Researcher: The target is thioredoxin from an unclassified Agarivorans: MSESLIVICPSCNAGNRLPQSRIGEQAKCGKCSEALFKGEPIDTDEAGFARHIGGELLVIVDFWAPWCGPCKSMAPAYEQVGKQFAHQAQFLKVNTEEQQALAQRYQIRSIPTLMCFKSGKLLGQQAGALPAQAMQQWIEQFV

The starting minibinder is: MSRRERERLERVVREIEREMAEYIRENPGEDDQQVIYRFAFQLKMEMPRLPMDEIYRIVQRILRRVRRELRRRR

Predicted starting complex, target first:
Amino acid sequence: MSESLIVICPSCNAGNRLPQSRIGEQAKCGKCSEALFKGEPIDTDEAGFARHIGGELLVIVDFWAPWCGPCKSMAPAYEQVGKQFAHQAQFLKVNTEEQQALAQRYQIRSIPTLMCFKSGKLLGQQAGALPAQAMQQWIEQFV
Amino acid sequence: MSRRERERLERVVREIEREMAEYIRENPGEDDQQVIYRFAFQLKMEMPRLPMDEIYRIVQRILRRVRRELRRRR
């Protein structure tokens, strides 16, 4: 029960093994000294995506594009929910214009699409823009 | 645009038209802008070198055709 888990640093992608008791604290990355639980969505590429979804925290991913009006309208809600769940999940943003291979691999048919991962496993997905309350409710089913 | 790319675009446009008509029948309350964003994404993934303004123009044209055809069948 007093187990540890691997948290991927949002700043440098280093793996950090933390005891469960430190998850709610101001833990810092052992490699770069940046905070591990920032709650800020992370713009990522294919390598960063692969690294983060392999960690042991829940990982939420927003697939989006700059030309997509609903994607841009959802961004404030994504940021708000990110801060709310800062110690329970990491939040990634994948710009499908820059990461077309990743969008194809996960068969993204529309944007925005949210996906939820843990330890490399896809747990669920949700197509369409969500307001903050609906997004919170969707994420809570995986916490 | 090469002949090969033009032929691919024609095939993708026909596929999008069929899929859009089906989508609209299954989602009759969805407004045109949402339909446009959905199918603009699909066209962009199939034809990534097309500029977005051209992609929007193509998808809007397809939507007008689909809406016209669906009205004739009502």

Where do they meet?

Modeller: The site spans the target's loop residues Trp67 and Cys68, helical Gly69 and Pro70, the stretch from Thr96 to Gln104, and the loop from Ile108 to Ile111. The binder mainly presents its second helix. All structures and binding effects here are predicted, and none are measured.

Researcher: Does the binder attach better after Gln42Arg + Lys44Arg?

Modeller: Yes, it is predicted to attach better, and this becomes the reference. Both positions are on helix 2. Gln42 grazes the target's Arg109, while Arg42 has no steady contact. Arg44 keeps lysine's salt bridge to target Glu97. Its broader charged group may suit that carboxylate, but neither replacement is isolated.

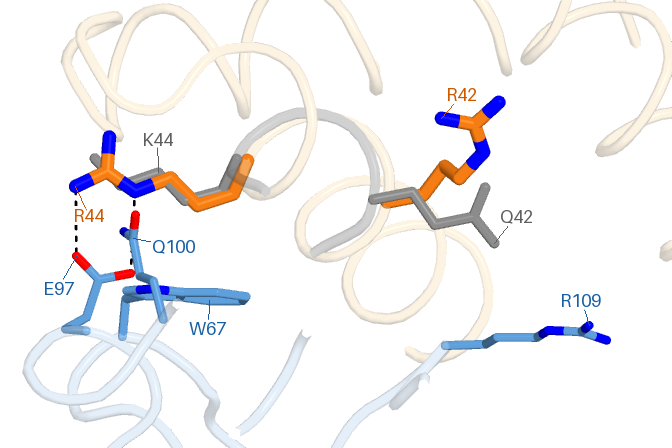
Gln42Arg + Lys44Arg with target Trp67, Glu97, Gln100 and Arg109, showing old side chains in gray, new ones in orange and target residues in blue. These views use one predicted model apiece and draw its polar contacts as dashes; the description keeps to bonds found in a majority of the models.

Researcher: Does Arg67Tyr raise binding?

Modeller: It doesn't; predicted binding is flat. The binder's position 67, on helix 3, makes no steady target contact with either side chain. The reference stays.

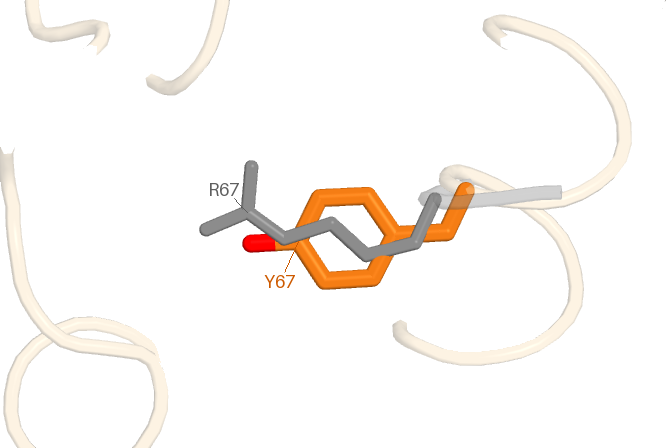
Arg67Tyr, with no target residue near enough to draw.

Researcher: Is the target bound less tightly after Gln34Glu + Glu69Arg?

Modeller: No, about equally tightly in the model, so neither is kept. Position 34 on helix 2 only brushes target Pro70, whether amide or acid. Position 69 on helix 3 has no lasting contact before or after.

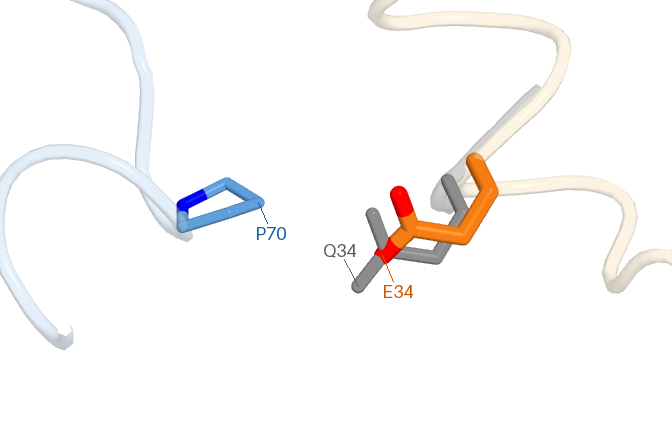
Gln34Glu beside target Pro70.

Researcher: Up, down or flat: what does Tyr56Phe do to binding?

Modeller: Up, by a large predicted margin, making this the reference. Tyr56 on helix 3 hydrogen-bonds to the backbone of target Trp67, whereas Phe56 packs against that tryptophan. Removing the hydroxyl probably lets the ring settle better and avoids the cost of taking a polar group out of water.

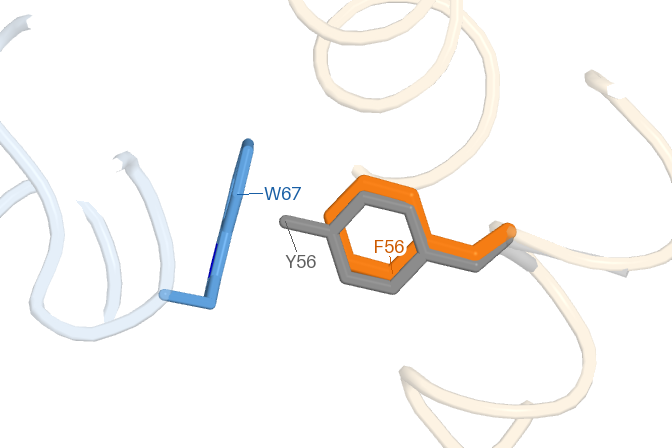
Tyr56Phe beside target Trp67.

Researcher: Does Arg38Thr improve attachment?

Modeller: No, it is predicted to attach less well and is set aside. Arg38 on helix 2 rests against target Ser110, while the shorter threonine only skims Ser110 and Arg109. Lost packing may explain the drop in this design.

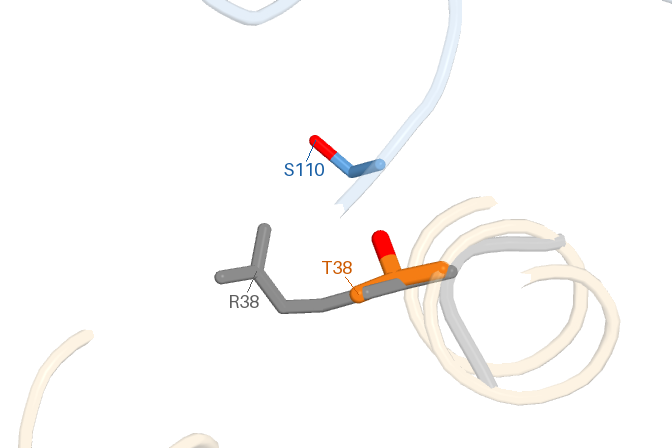
Arg38Thr beside target Ser110.

Researcher: Does Tyr37Glu strengthen binding?

Modeller: It doesn't; it lowers predicted binding, so Tyr37 stays. This helix 2 ring covers the target's Trp67, Cys68, Gly69 and Pro70. Glutamate trades that for a hydrogen bond to the Gly69 backbone, and the backbone of binder Met45 gains one to target Gln104. These apparently cannot make up for uncovering a largely nonpolar patch.

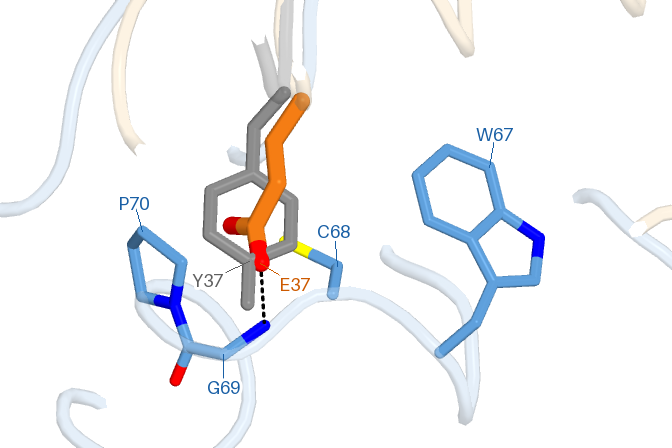
Tyr37Glu with target Trp67, Cys68, Gly69 and Pro70.

Researcher: Does Ala21Lys loosen the hold on the target?

Modeller: No, the predicted hold is about the same. Neither side chain at this helix 1 position engages the target, and the reference stands.

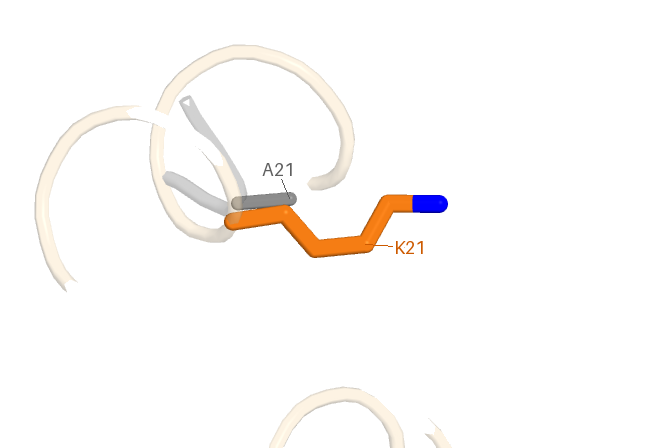
Ala21Lys, with no target residue in drawing range.

Researcher: Up, down or flat for Arg44Glu + Phe56Lys?

Modeller: Sharply down in the prediction, and the pair is dropped. The reference has Arg44 paired with target Glu97 and Phe56 against target Trp67. The variant cannot be placed reliably, so its contacts are unknown. An acid facing Glu97 and a charge replacing the ring could both hurt, but their shares cannot be separated.

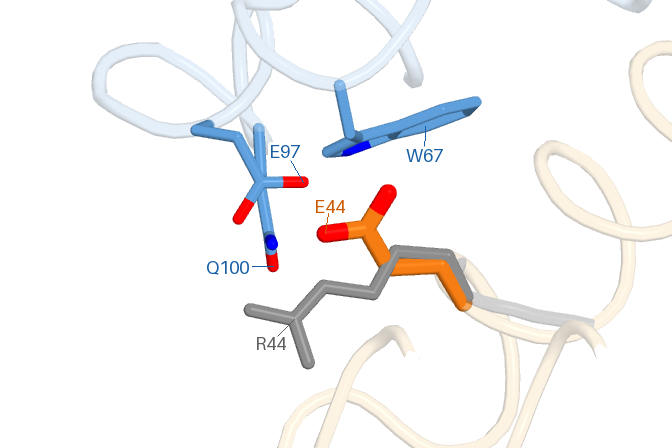
Arg44Glu laid onto the reference's pose, with target Trp67, Glu97 and Gln100.

Researcher: Does the binder attach better with Arg38Thr + Glu46Arg + Ile62Leu?

Modeller: Yes, the model has it attaching better, and all three enter the reference. Thr38 now packs against target Ser110, as arginine did. Position 46 on helix 2 goes from no steady contact to an arginine near the like-charged target Arg109. Position 62 on helix 3 stays out of contact.

Binder Arg42 also now lies against Arg109 and hydrogen-bonds to its backbone, which may outweigh the repulsion among these positive charges. No single replacement earns the credit, and since Arg38Thr alone fares worse, context seems to matter.

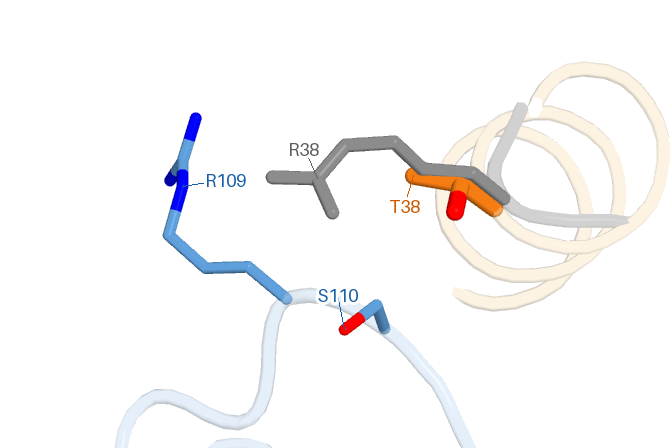
Arg38Thr with target Arg109 and Ser110.

Researcher: Does Glu17Phe + Gln33Glu raise binding?

Modeller: It doesn't; computed binding is level, and neither is kept. Position 17 on helix 1 and position 33 on helix 2 lack steady target contacts in both designs.

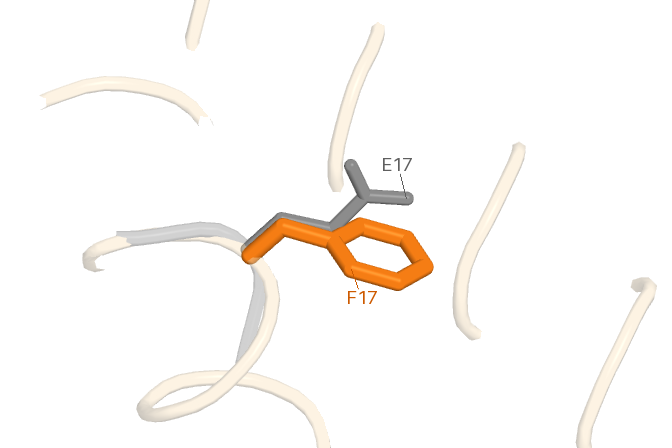
Glu17Phe, with no target residue close enough to show.

Researcher: Is the target held less tightly after Arg44His?

Modeller: Yes, less tightly in the prediction, so Arg44 remains. Histidine still packs against target Glu97, but a hydrogen bond replaces the salt bridge. Being shorter and mostly neutral, it is probably a poorer partner for the carboxylate.

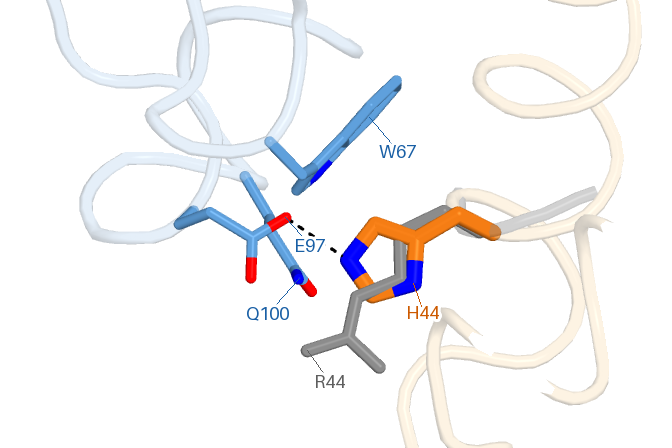
Arg44His with target Trp67, Glu97 and Gln100.

Researcher: Up, down or flat for Val35Ile?

Modeller: Flat, as modelled, leaving the reference unchanged. Although position 35 is on helix 2, neither valine nor the larger isoleucine settles against the target.

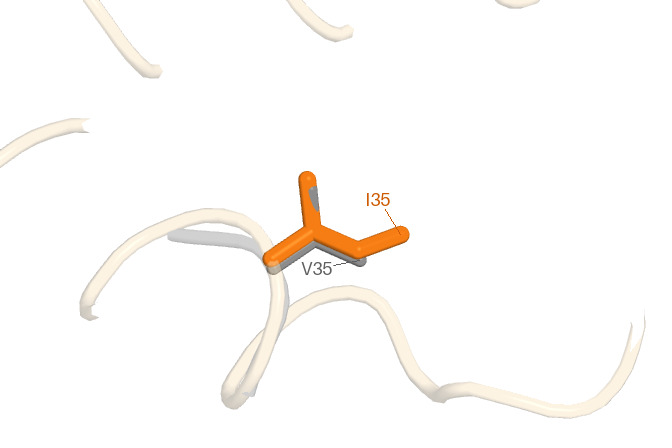
Val35Ile, with no target residue near enough to appear.

Researcher: Does Arg8Lys + Asp53Pro + Gln60Met improve attachment?

Modeller: No, predicted attachment is about as before, and none is retained. Position 8 on helix 1 and positions 53 and 60 on helix 3 form no steady target contacts, before or after.

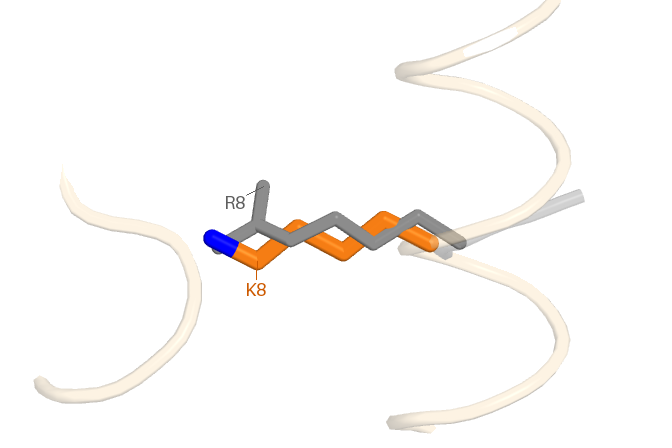
Arg8Lys, with no target residue within drawing distance.

Researcher: Does Glu19Arg + Phe41Met + Met52Glu increase binding?

Modeller: It doesn't; predicted binding falls steeply, and the reference stays. Glu19 on helix 1 forms a salt bridge with target Arg109, while Arg19 finds no steady partner. Phe41 on helix 2 packs against the target's Trp67, Thr96 and Ile108 through Ile111, and Met52 on helix 3 against Trp67.

The variant sits in a different pose. Met41 meets target Ile6, Ile8, Gly55 and Glu56. Glu52 hydrogen-bonds to target Ser4 and pairs with Arg17, close to the like-charged Glu3. Losing charge pairing and nonpolar fit together plausibly undoes the original pose, though no one replacement can be blamed.

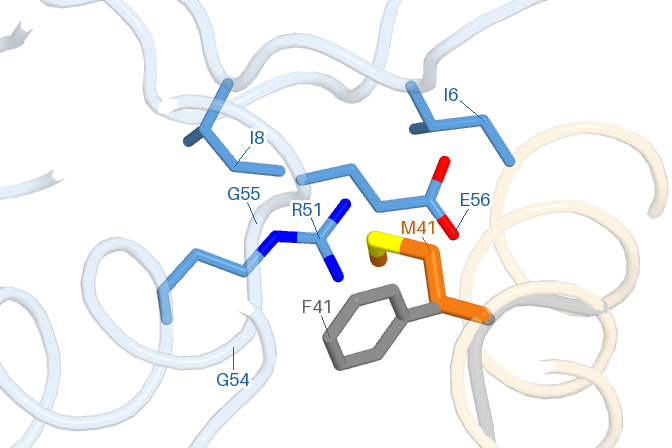
Phe41Met with the reference laid onto the variant's pose, showing target Ile6, Ile8, Arg51, Gly54, Gly55 and Glu56.

Researcher: Does Tyr37Met + Phe41His weaken the hold?

Modeller: Yes, the predicted hold is weaker, so both original rings stay. Met37 keeps tyrosine's contacts with target Trp67, Cys68 and Pro70. His41 still lies along Ile108 through Ile111 and hydrogen-bonds to the Ile108 backbone, but loses Trp67 and Thr96. Binder Gln33 gains packing with target Pro70, and Gln34 a hydrogen bond to the Ile111 backbone. The smaller, more polar ring may fill its space poorly, although Met37 could also contribute.

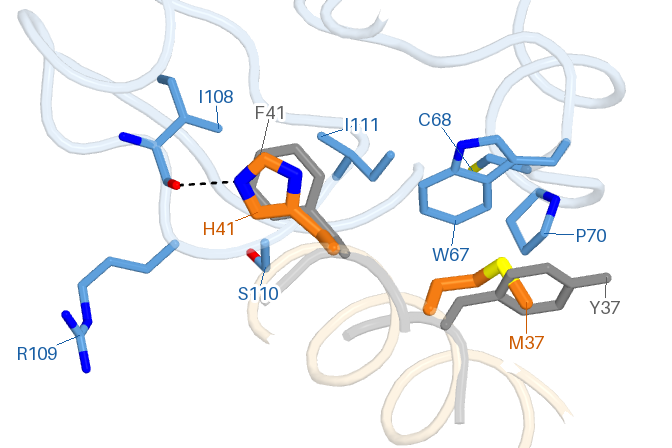
Tyr37Met + Phe41His with target Trp67, Cys68, Pro70 and Ile108 through Ile111.

Researcher: Up, down or flat for Gln33Glu + Glu54Leu?

Modeller: Flat in the prediction, so neither is adopted. Position 33 on helix 2 and position 54 on helix 3 have no steady target partner with either side chain.

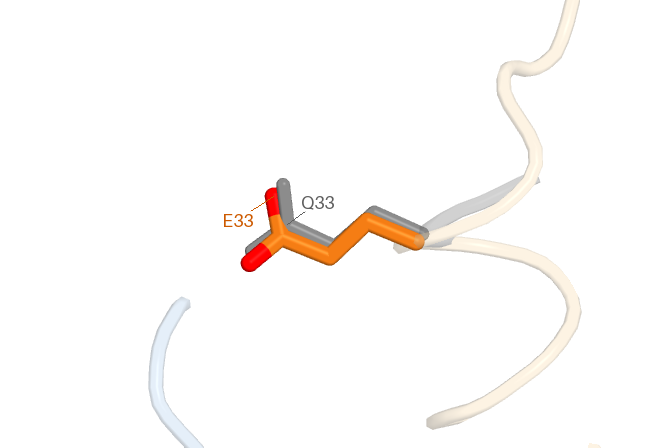
Gln33Glu, with no target residue close enough to draw.

Researcher: Which design is best overall?

Modeller: The one carrying Arg38Thr + Gln42Arg + Lys44Arg + Glu46Arg + Tyr56Phe + Ile62Leu. It is predicted to bind far better than the start, with a confidently modelled interface: MSRRERERLERVVREIEREMAEYIRENPGEDDQQVIYTFAFRLRMRMPRLPMDEIFRIVQRLLRRVRRELRRRR

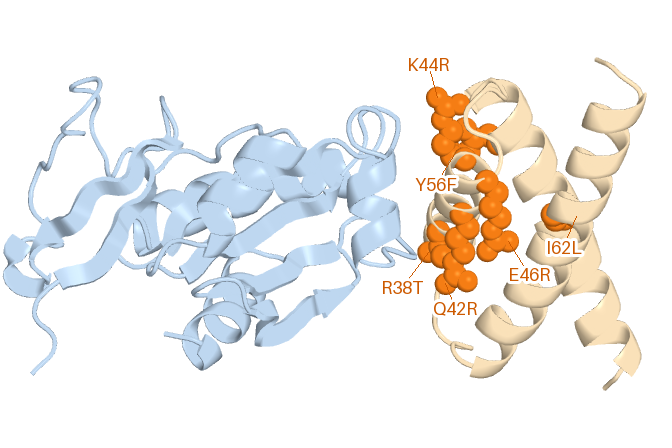
The final complex, with the target pale blue, the binder pale orange and side chains that differ from the start as orange spheres.

Researcher: What does this target want from a binder?

Modeller: The predictions favor nonpolar packing around the target's Trp67, supplied by binder Tyr37, Ala40, Phe41, Met52 and Phe56. Phenylalanine clearly beats tyrosine at 56. Tyr37 extends the cover to Pro70 and Phe41 to the Ile108 loop, though the evidence for Phe41 comes only from combined replacements. Met45 lies against target Gln100 and Gln104.

Around that core, they favor a long positive side chain at binder position 44 for target Glu97. The best design also meets target Arg109 with Glu19 and Arg42, while Thr38 is favored only alongside Arg46 and Leu62.

They argue against trading nonpolar packing for hydrogen bonds, putting charges against the Trp67 patch, or giving up the salt bridge to Glu97. Replacements confined to positions with little or no target contact leave predicted binding about the same.